# A minibinder against the small subunit of exodeoxyribonuclease VII

The binder covers a long, largely hydrophobic surface formed by the helices and a connecting loop of the exodeoxyribonuclease VII small subunit from Alphaproteobacteria. It is a 92-residue minibinder that meets this surface mainly through its third helix.

Target sequence: MNTSVMIKGANEPAPAKFADAYAELQAIAAKLKPEQGQIPDVDAIEPLVRRANVLAAHCQERIESVRKLIGEQALS

Starting binder sequence: SSPRSRRIFDTLMGKLGELYARLEEVDNTDASIKELEEAVSESEALAEEVKKVLADPGALSASEALILAFLHDAFGVKLSMVTLKLYVKMHA

The predicted pose of the binder on its target:
């Protein structure tokens, strides 16, 4: 499912919804998996990593906001 | 909540905490491909276990399920980033 998700550029804002940002992050990981069909060239890896970092930061902000609302719970 | 549901909840919370700490360790160090693969594989298995419990009606109380679903999402984000690190290292 995540392999059909559109991966946007690193300069674009993350999707507002957590589920959309997380699905895009999963799609990036799936695209870079060594066993998957088309392996991106070396020049394409950096933008994907940069986009993944943008998405992860957004997901983490949303997670932290929810944690503060319902009381602090830490996995680490 | 029932004693059975509390036991399930506590067990999964413990496993999530342990593997989250493992994921943070391999993410914050120069972990080998082998170390990353092991952490990712074990974490994927746990994430799937948690997903199955969340999908099972009545396994957990409503409050337990909400907390576990939130933690499952947080764990999944961390797992995705460590998985990405693994794949980038395999390409390098």
């Amino acid at each position: 499912m995540n392999t059909s998700v559109m991966i946007k550029g690193a300069n674009e804002p993350a999707p507002a919804k957590f589920a959309d940002a997380y699905a895009e992050l999963q799609a990036i990981a799936a695209k870079l998996k060594p066993e998957q069909g088309q392996i991106p060239d070396v020049d394409a890896i950096e933008p994907l990593v940069r986009r993944a970092n943008v998405l992860a930061a957004h997901c983490q902000e949303r997670i932290e906001s929810v944690r503060k609302l319902i009381g602090e719970q830490a996995l680490s | 909540s029932s004693p059975r549901s509390r036991r399930i909840f506590d067990t999964l919370m413990g496993k999530l905490g342990e593997l989250y700490a493992r994921l943070e360790e391999v993410d914050n160090t120069d972990a080998s491909i082998k170390e990353l693969e092991e952490a990712v594989s074990e974490s994927e298995a746990l994430a799937e276990e948690v997903k199955k419990v969340l999908a099972d009606p009545g396994a957990l109380s409503a409050s337990e399920a909400l907390i576990l679903a939130f933690l499952h999402d947080a764990f999944g984000v961390k797992l995705s980033m460590v998985t990405l690190k693994l794949y980038v290292k395999m390409h390098a």

All structures and binding effects described here are computed predictions, not laboratory measurements. Each candidate is made from, and compared with, the incumbent, the best design up to that point. Changes always refer to the binder.

## The central patch and the periphery

Candidate 1 combines E24R in helix 1 with F75M and V77S in helix 3. Binder E24 has no stable partner on the target, F75 only grazes target L75, and V77 nestles among target F18, Y22, C59 and I63. Predicted affinity falls sharply, and the changes are discarded. The binder can no longer be placed reliably on the target. A polar serine facing that hydrophobic patch is a plausible cause, although the changes are not tested separately.

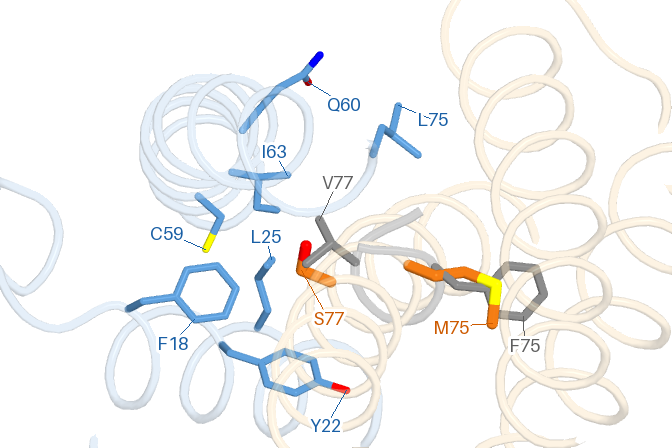
V77S and F75M near target F18, Y22, C59, I63 and L75, with old side chains in gray, new ones in orange and target residues in blue. These views use one predicted model apiece and draw its polar contacts as dashes; some don't hold up in repeat predictions, and the text doesn't count them.

Candidate 2 makes the change M90F near the end of helix 3, where methionine rests against P34 in the target's loop. Predicted affinity holds steady, so methionine stays. Phenylalanine meets the same proline, and its ring appears to add nothing.

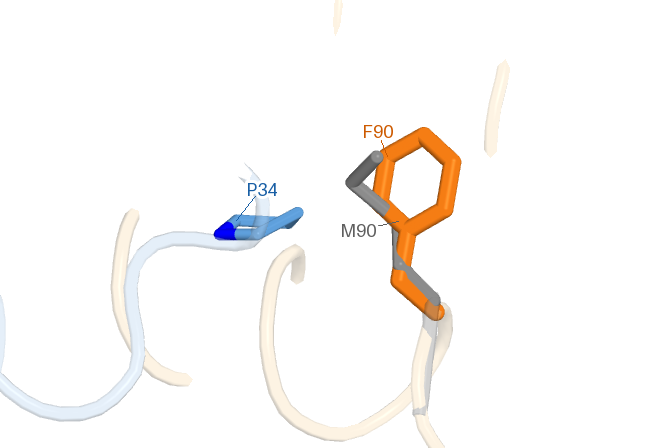
M90F beside target P34.

In candidate 3, E24Q removes the charge from a helix 1 residue that has no lasting contact with the target. Predicted affinity is essentially unchanged, and the starting design remains the incumbent. Glutamine finds no partner either, as expected for a position outside the interface.

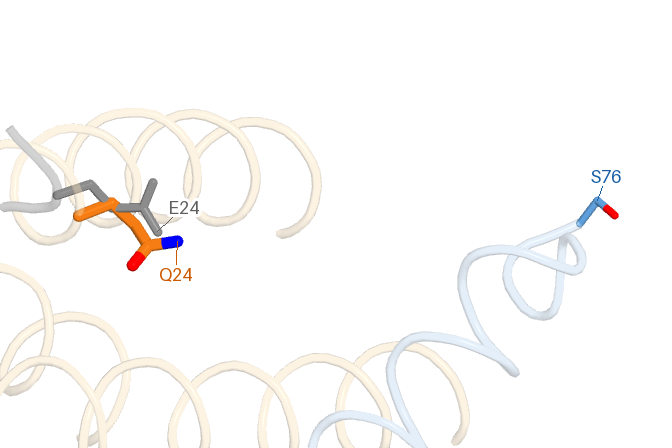
E24Q, shown with target S76.

## The two ends of the binding helix

Candidate 4 carries F70V, A74K and H91Q. Early in helix 3, binder F70 touches target I63, V66 and R67, and binder A74 touches target I63. At the far end, binder H91 hydrogen-bonds to the backbone of target L32 and lies against target I39 and I45. Predicted affinity rises sharply, and this candidate becomes the incumbent.

Binder V70 keeps only the contact with target R67, while K74 touches target I63 and brings its positive charge close to that arginine. Binder Q91 preserves the hydrogen bond and meets target P40 and I45. Elsewhere, binder L66 reaches target I70, V88 reaches target I45, and V77 trades target I63 for A56. The helix may be settling into a better fit, but this comparison cannot credit any single change.

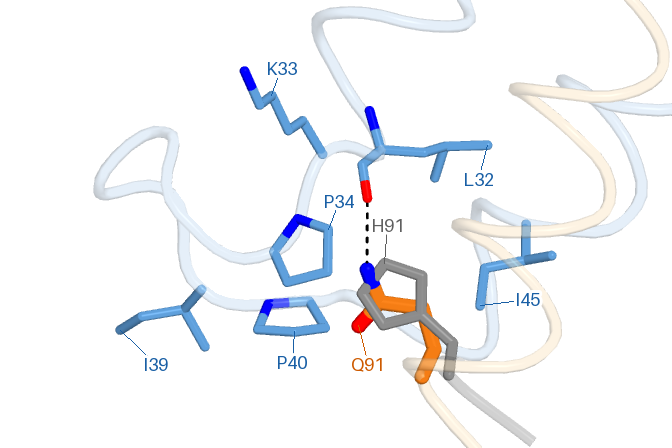
H91Q among target L32, I39, P40 and I45.

Candidate 5 applies K74A, removing the lysine that lies on target I63 near R67. Predicted affinity stays level, and the incumbent keeps its lysine. Alanine still touches target I63, and relieving the charge repulsion brings no evident benefit. The preceding gain therefore probably comes from F70V, H91Q or both.

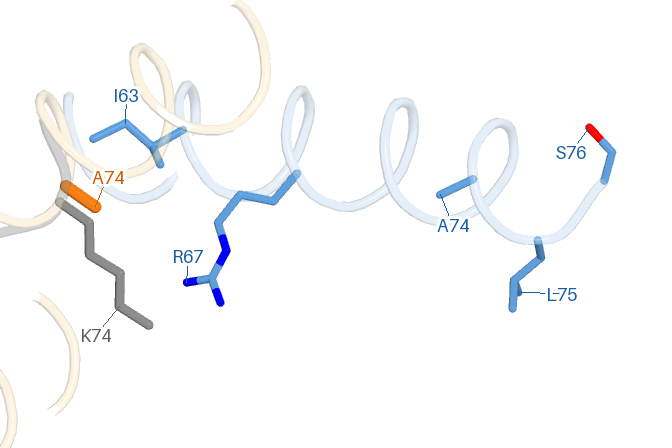
K74A with target I63 and R67.

Candidate 6 introduces L71D early in helix 3, where the incumbent's leucine only brushes target A74. Predicted affinity rises, and the change is carried forward. The aspartate forms a salt bridge with target R67, while binder V70 gains contact with target V66 and binder L84 with target V49. The benefit could come from the charge pair, or simply from replacing a poorly buried hydrophobic side chain with a polar one.

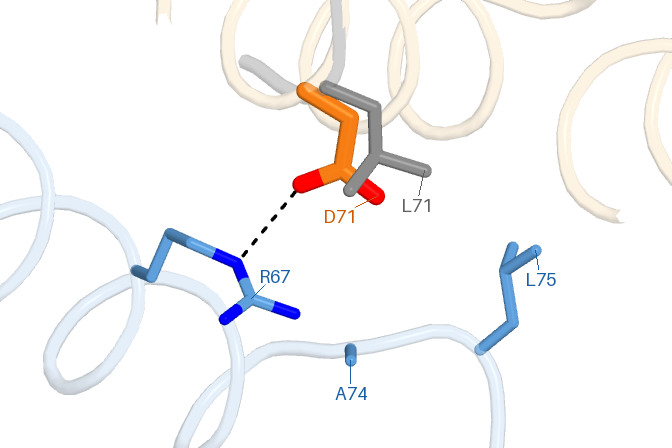
L71D with target R67, A74 and L75.

## The target's loop and the flanks of the central patch

Candidate 7 makes the change Y87E late in helix 3, where tyrosine spans target A29, L32, K33 and P34. Predicted affinity falls steeply, so tyrosine is retained. Glutamate reaches only target L32 and K33, with no salt bridge to the lysine. Binder V70, M90 and Q91 also lose their respective contacts with target V66, P34 and P40. A broad ring seems to cover this junction of helix and loop in a way that a narrower, charged side chain cannot.

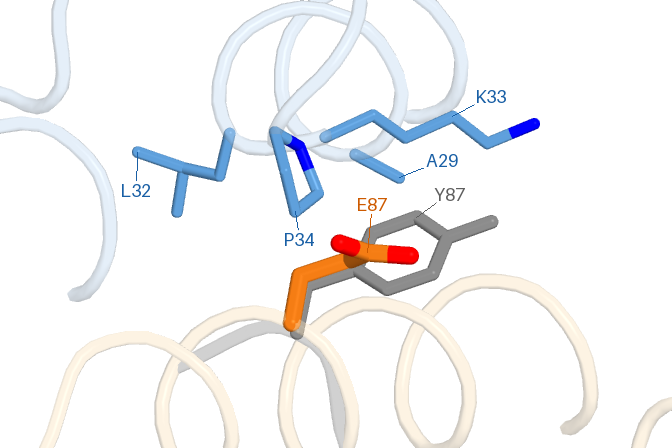
Y87E against target A29, L32, K33 and P34.

In candidate 8, G76R replaces a glycine in the middle of helix 3 whose backbone hydrogen-bonds to target Y22. There is no appreciable shift in predicted affinity, and the incumbent stands. Arginine leans on target Y22 in place of that bond. Binder D73 and Q91 gain contacts with target I63 and I45, while binder V70 and L84 lose target V66 and V49, so gains and losses may cancel.

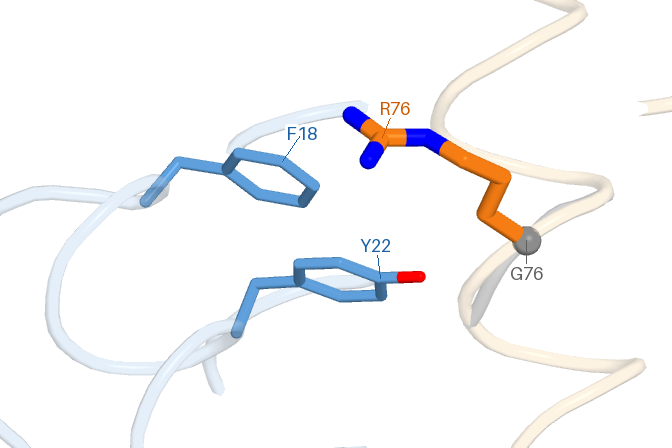
G76R near target F18 and Y22.

Candidate 9 combines R6E in helix 1, Y87E in helix 3 and A92N at the C-terminus. Binder R6 and A92 have no consistent target partners, while Y87 covers target A29, L32, K33 and P34. Predicted affinity falls by a wide margin, and none of the changes is kept. Binder E6 and N92 remain unengaged, and E87 again loses target A29 and P34. Since Y87E alone has a similar effect, it is the likely cause.

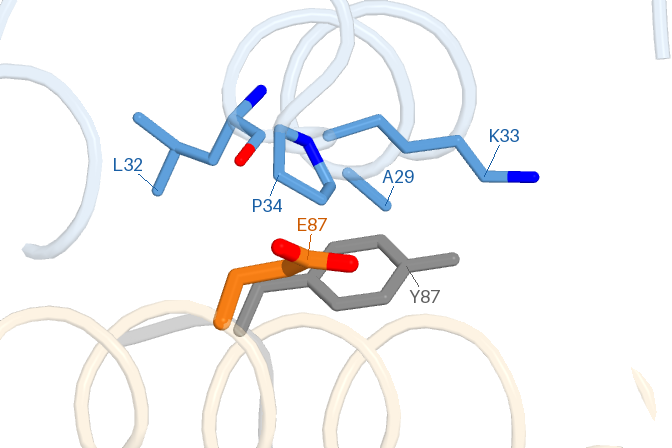
Y87E in candidate 9, with target A29, L32, K33 and P34.

Candidate 10 shortens the methionine that touches target P34 through M90V. Predicted affinity is about the same, and the change is not adopted. Valine still reaches the proline, and a distant salt bridge appears between binder K74 and target E64. With methionine, phenylalanine and valine faring alike, this position seems indifferent to the size of its hydrophobic side chain.

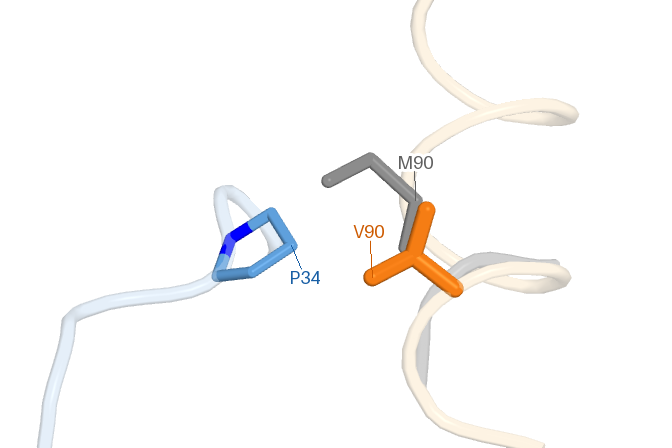
M90V beside target P34.

Candidate 11 brings together L66K, K74R and S80D along helix 3. Binder L66 touches target I70, K74 lies on target I63 near R67, and S80 touches target L25. Predicted affinity neither rises nor falls appreciably, leaving the incumbent in place. Each new side chain keeps the old partner. Binder K66 adds a hydrogen bond to target Q73, and R74 now touches the like-charged target R67, but binder G76 loses its bond to target Y22. These sites may be exposed enough to tolerate charge, or opposing effects may balance.

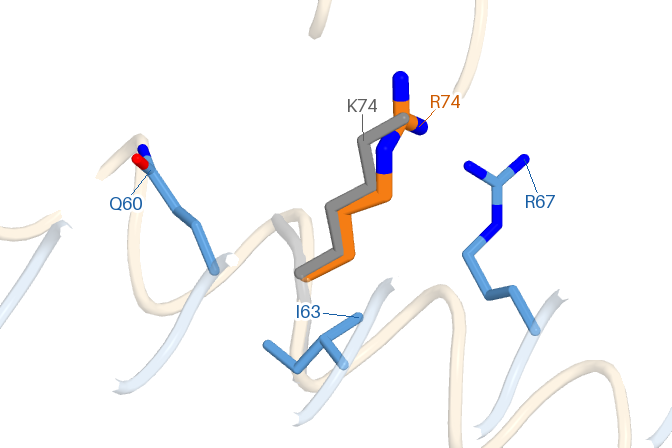
K74R with target Q60, I63 and R67.

## The hydrophobic surface around target L32

Candidate 12 makes the change Q91I at the tip of helix 3, where glutamine hydrogen-bonds to the backbone of target L32 and touches target P40. Predicted affinity holds, and glutamine stays. Isoleucine cannot make that bond but contacts target P40 and I45, suggesting that nonpolar contact can stand in for it.

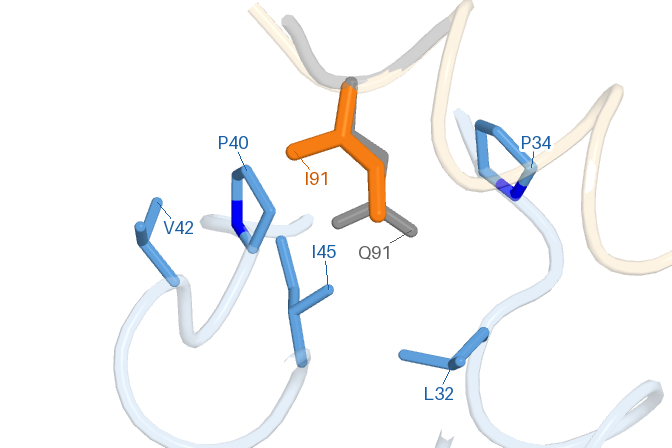
Q91I near target L32, P40, V42 and I45.

In candidate 13, L84I alters the branching of a helix 3 side chain that contacts target I28, L32 and V49. Predicted affinity rises, making this the new incumbent. Isoleucine sits against target A29 and L32, and binder Q91 regains target I45. Meanwhile, binder V70, G76 and M81 lose their respective interactions with target V66, Y22 and L25. The β-branched shape may fit this surface better, but the contacts alone do not explain the gain.

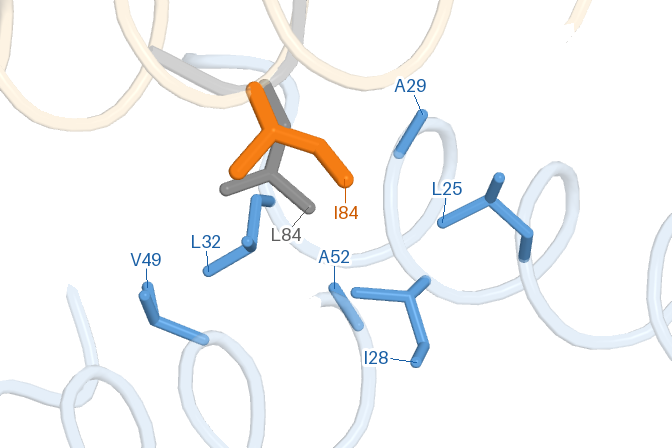
L84I among target I28, A29, L32 and V49.

Candidate 14 repeats Q91I on the new incumbent, whose glutamine touches target P40 and I45 as well as bonding to the backbone of target L32. Predicted affinity is again level, and the change is set aside. Isoleucine keeps the nonpolar contacts without the hydrogen bond, and binder G76 recovers its bond to target Y22. The bond to target L32 thus looks replaceable in both backgrounds.

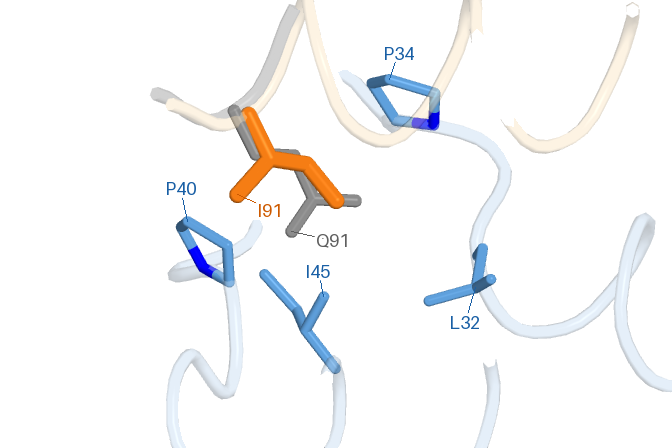
Q91I in candidate 14, with target L32, P34, P40 and I45.

Candidate 15 applies Y87V to the tyrosine lying across target A29, L32, K33 and P34. A large fall in predicted affinity follows, and the incumbent is retained. Valine reaches only target L32. Binder V88 loses target I45, and binder Q91 loses both target P40 and its hydrogen bond. New contacts, including a salt bridge from binder E44 to target K33, do not compensate. Since a small hydrophobic residue and a charged one both fare poorly, the site probably depends on the reach and flat face of the ring.

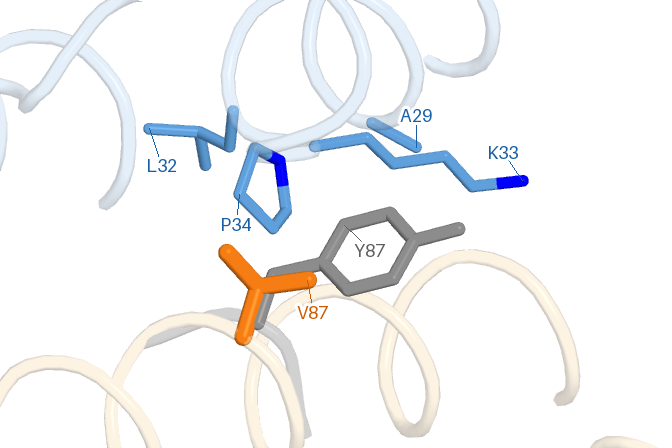
Y87V against target A29, L32, K33 and P34.

## The target helix from A52 to I70

Candidate 16 combines L66F, D71P and M81V in helix 3. Binder L66 touches target I70, D71 pairs with target R67, and M81 lies along target A52, N53 and A56. Predicted affinity falls, and the changes are dropped. Phenylalanine keeps target I70, but proline loses the salt bridge and valine only skims target A56. Proline may distort the helix, and valine may leave a gap where methionine reached, although their shares in the loss cannot be separated.

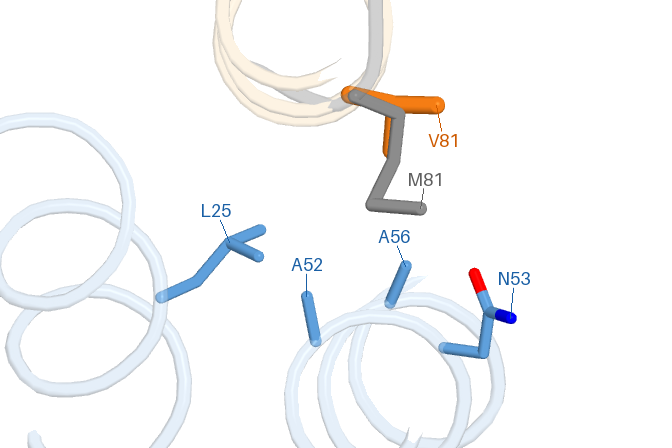
M81V with target L25, A52, N53 and A56.

Candidate 17 makes the change D71N, replacing the aspartate paired with target R67 with a neutral residue of similar shape. Predicted affinity remains about the same, so aspartate stays. Asparagine makes no persistent contact with the target, which argues that the salt bridge contributes little. The earlier gain from L71D more likely reflects exchanging leucine for a small polar residue.

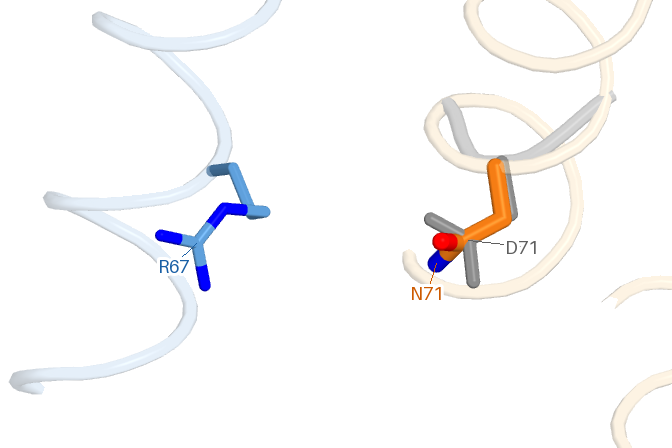
D71N beside target R67.

## The interface as a whole

Candidate 13 is the best design overall, differing from the start by F70V, L71D, A74K, L84I and H91Q. Its predicted affinity is far above that of the starting design, and its interface is modelled with confidence.

Final binder sequence: SSPRSRRIFDTLMGKLGELYARLEEVDNTDASIKELEEAVSESEALAEEVKKVLADPGALSASEALILAVDHDKFGVKLSMVTIKLYVKMQA

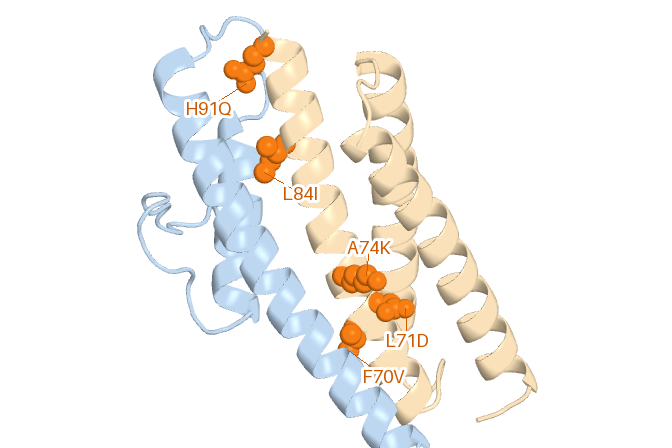
The final complex, with the target in pale blue, the binder in pale orange and side chains that differ from the start as orange spheres.

The predictions favor a binder helix with a continuous nonpolar face. In this design, V77 sits among target F18, Y22, A56 and C59, the long M81 reaches target A52, N53 and A56, and I84, preferred over leucine, meets target A29 and L32. The clearest single requirement is at binder position 87, where a large aromatic side chain covers the start of the target's loop.

At the ends of the helix, the predictions favor a small polar residue at binder position 71, charged or not, and valine at 70 together with glutamine or isoleucine at 91. Binder positions 74, 76 and 90 tolerate the alternatives tried. They disfavor a small or acidic replacement for Y87. On the weaker evidence of combined changes, they also argue against a polar residue at 77, a short one at 81 and a proline within the binding helix.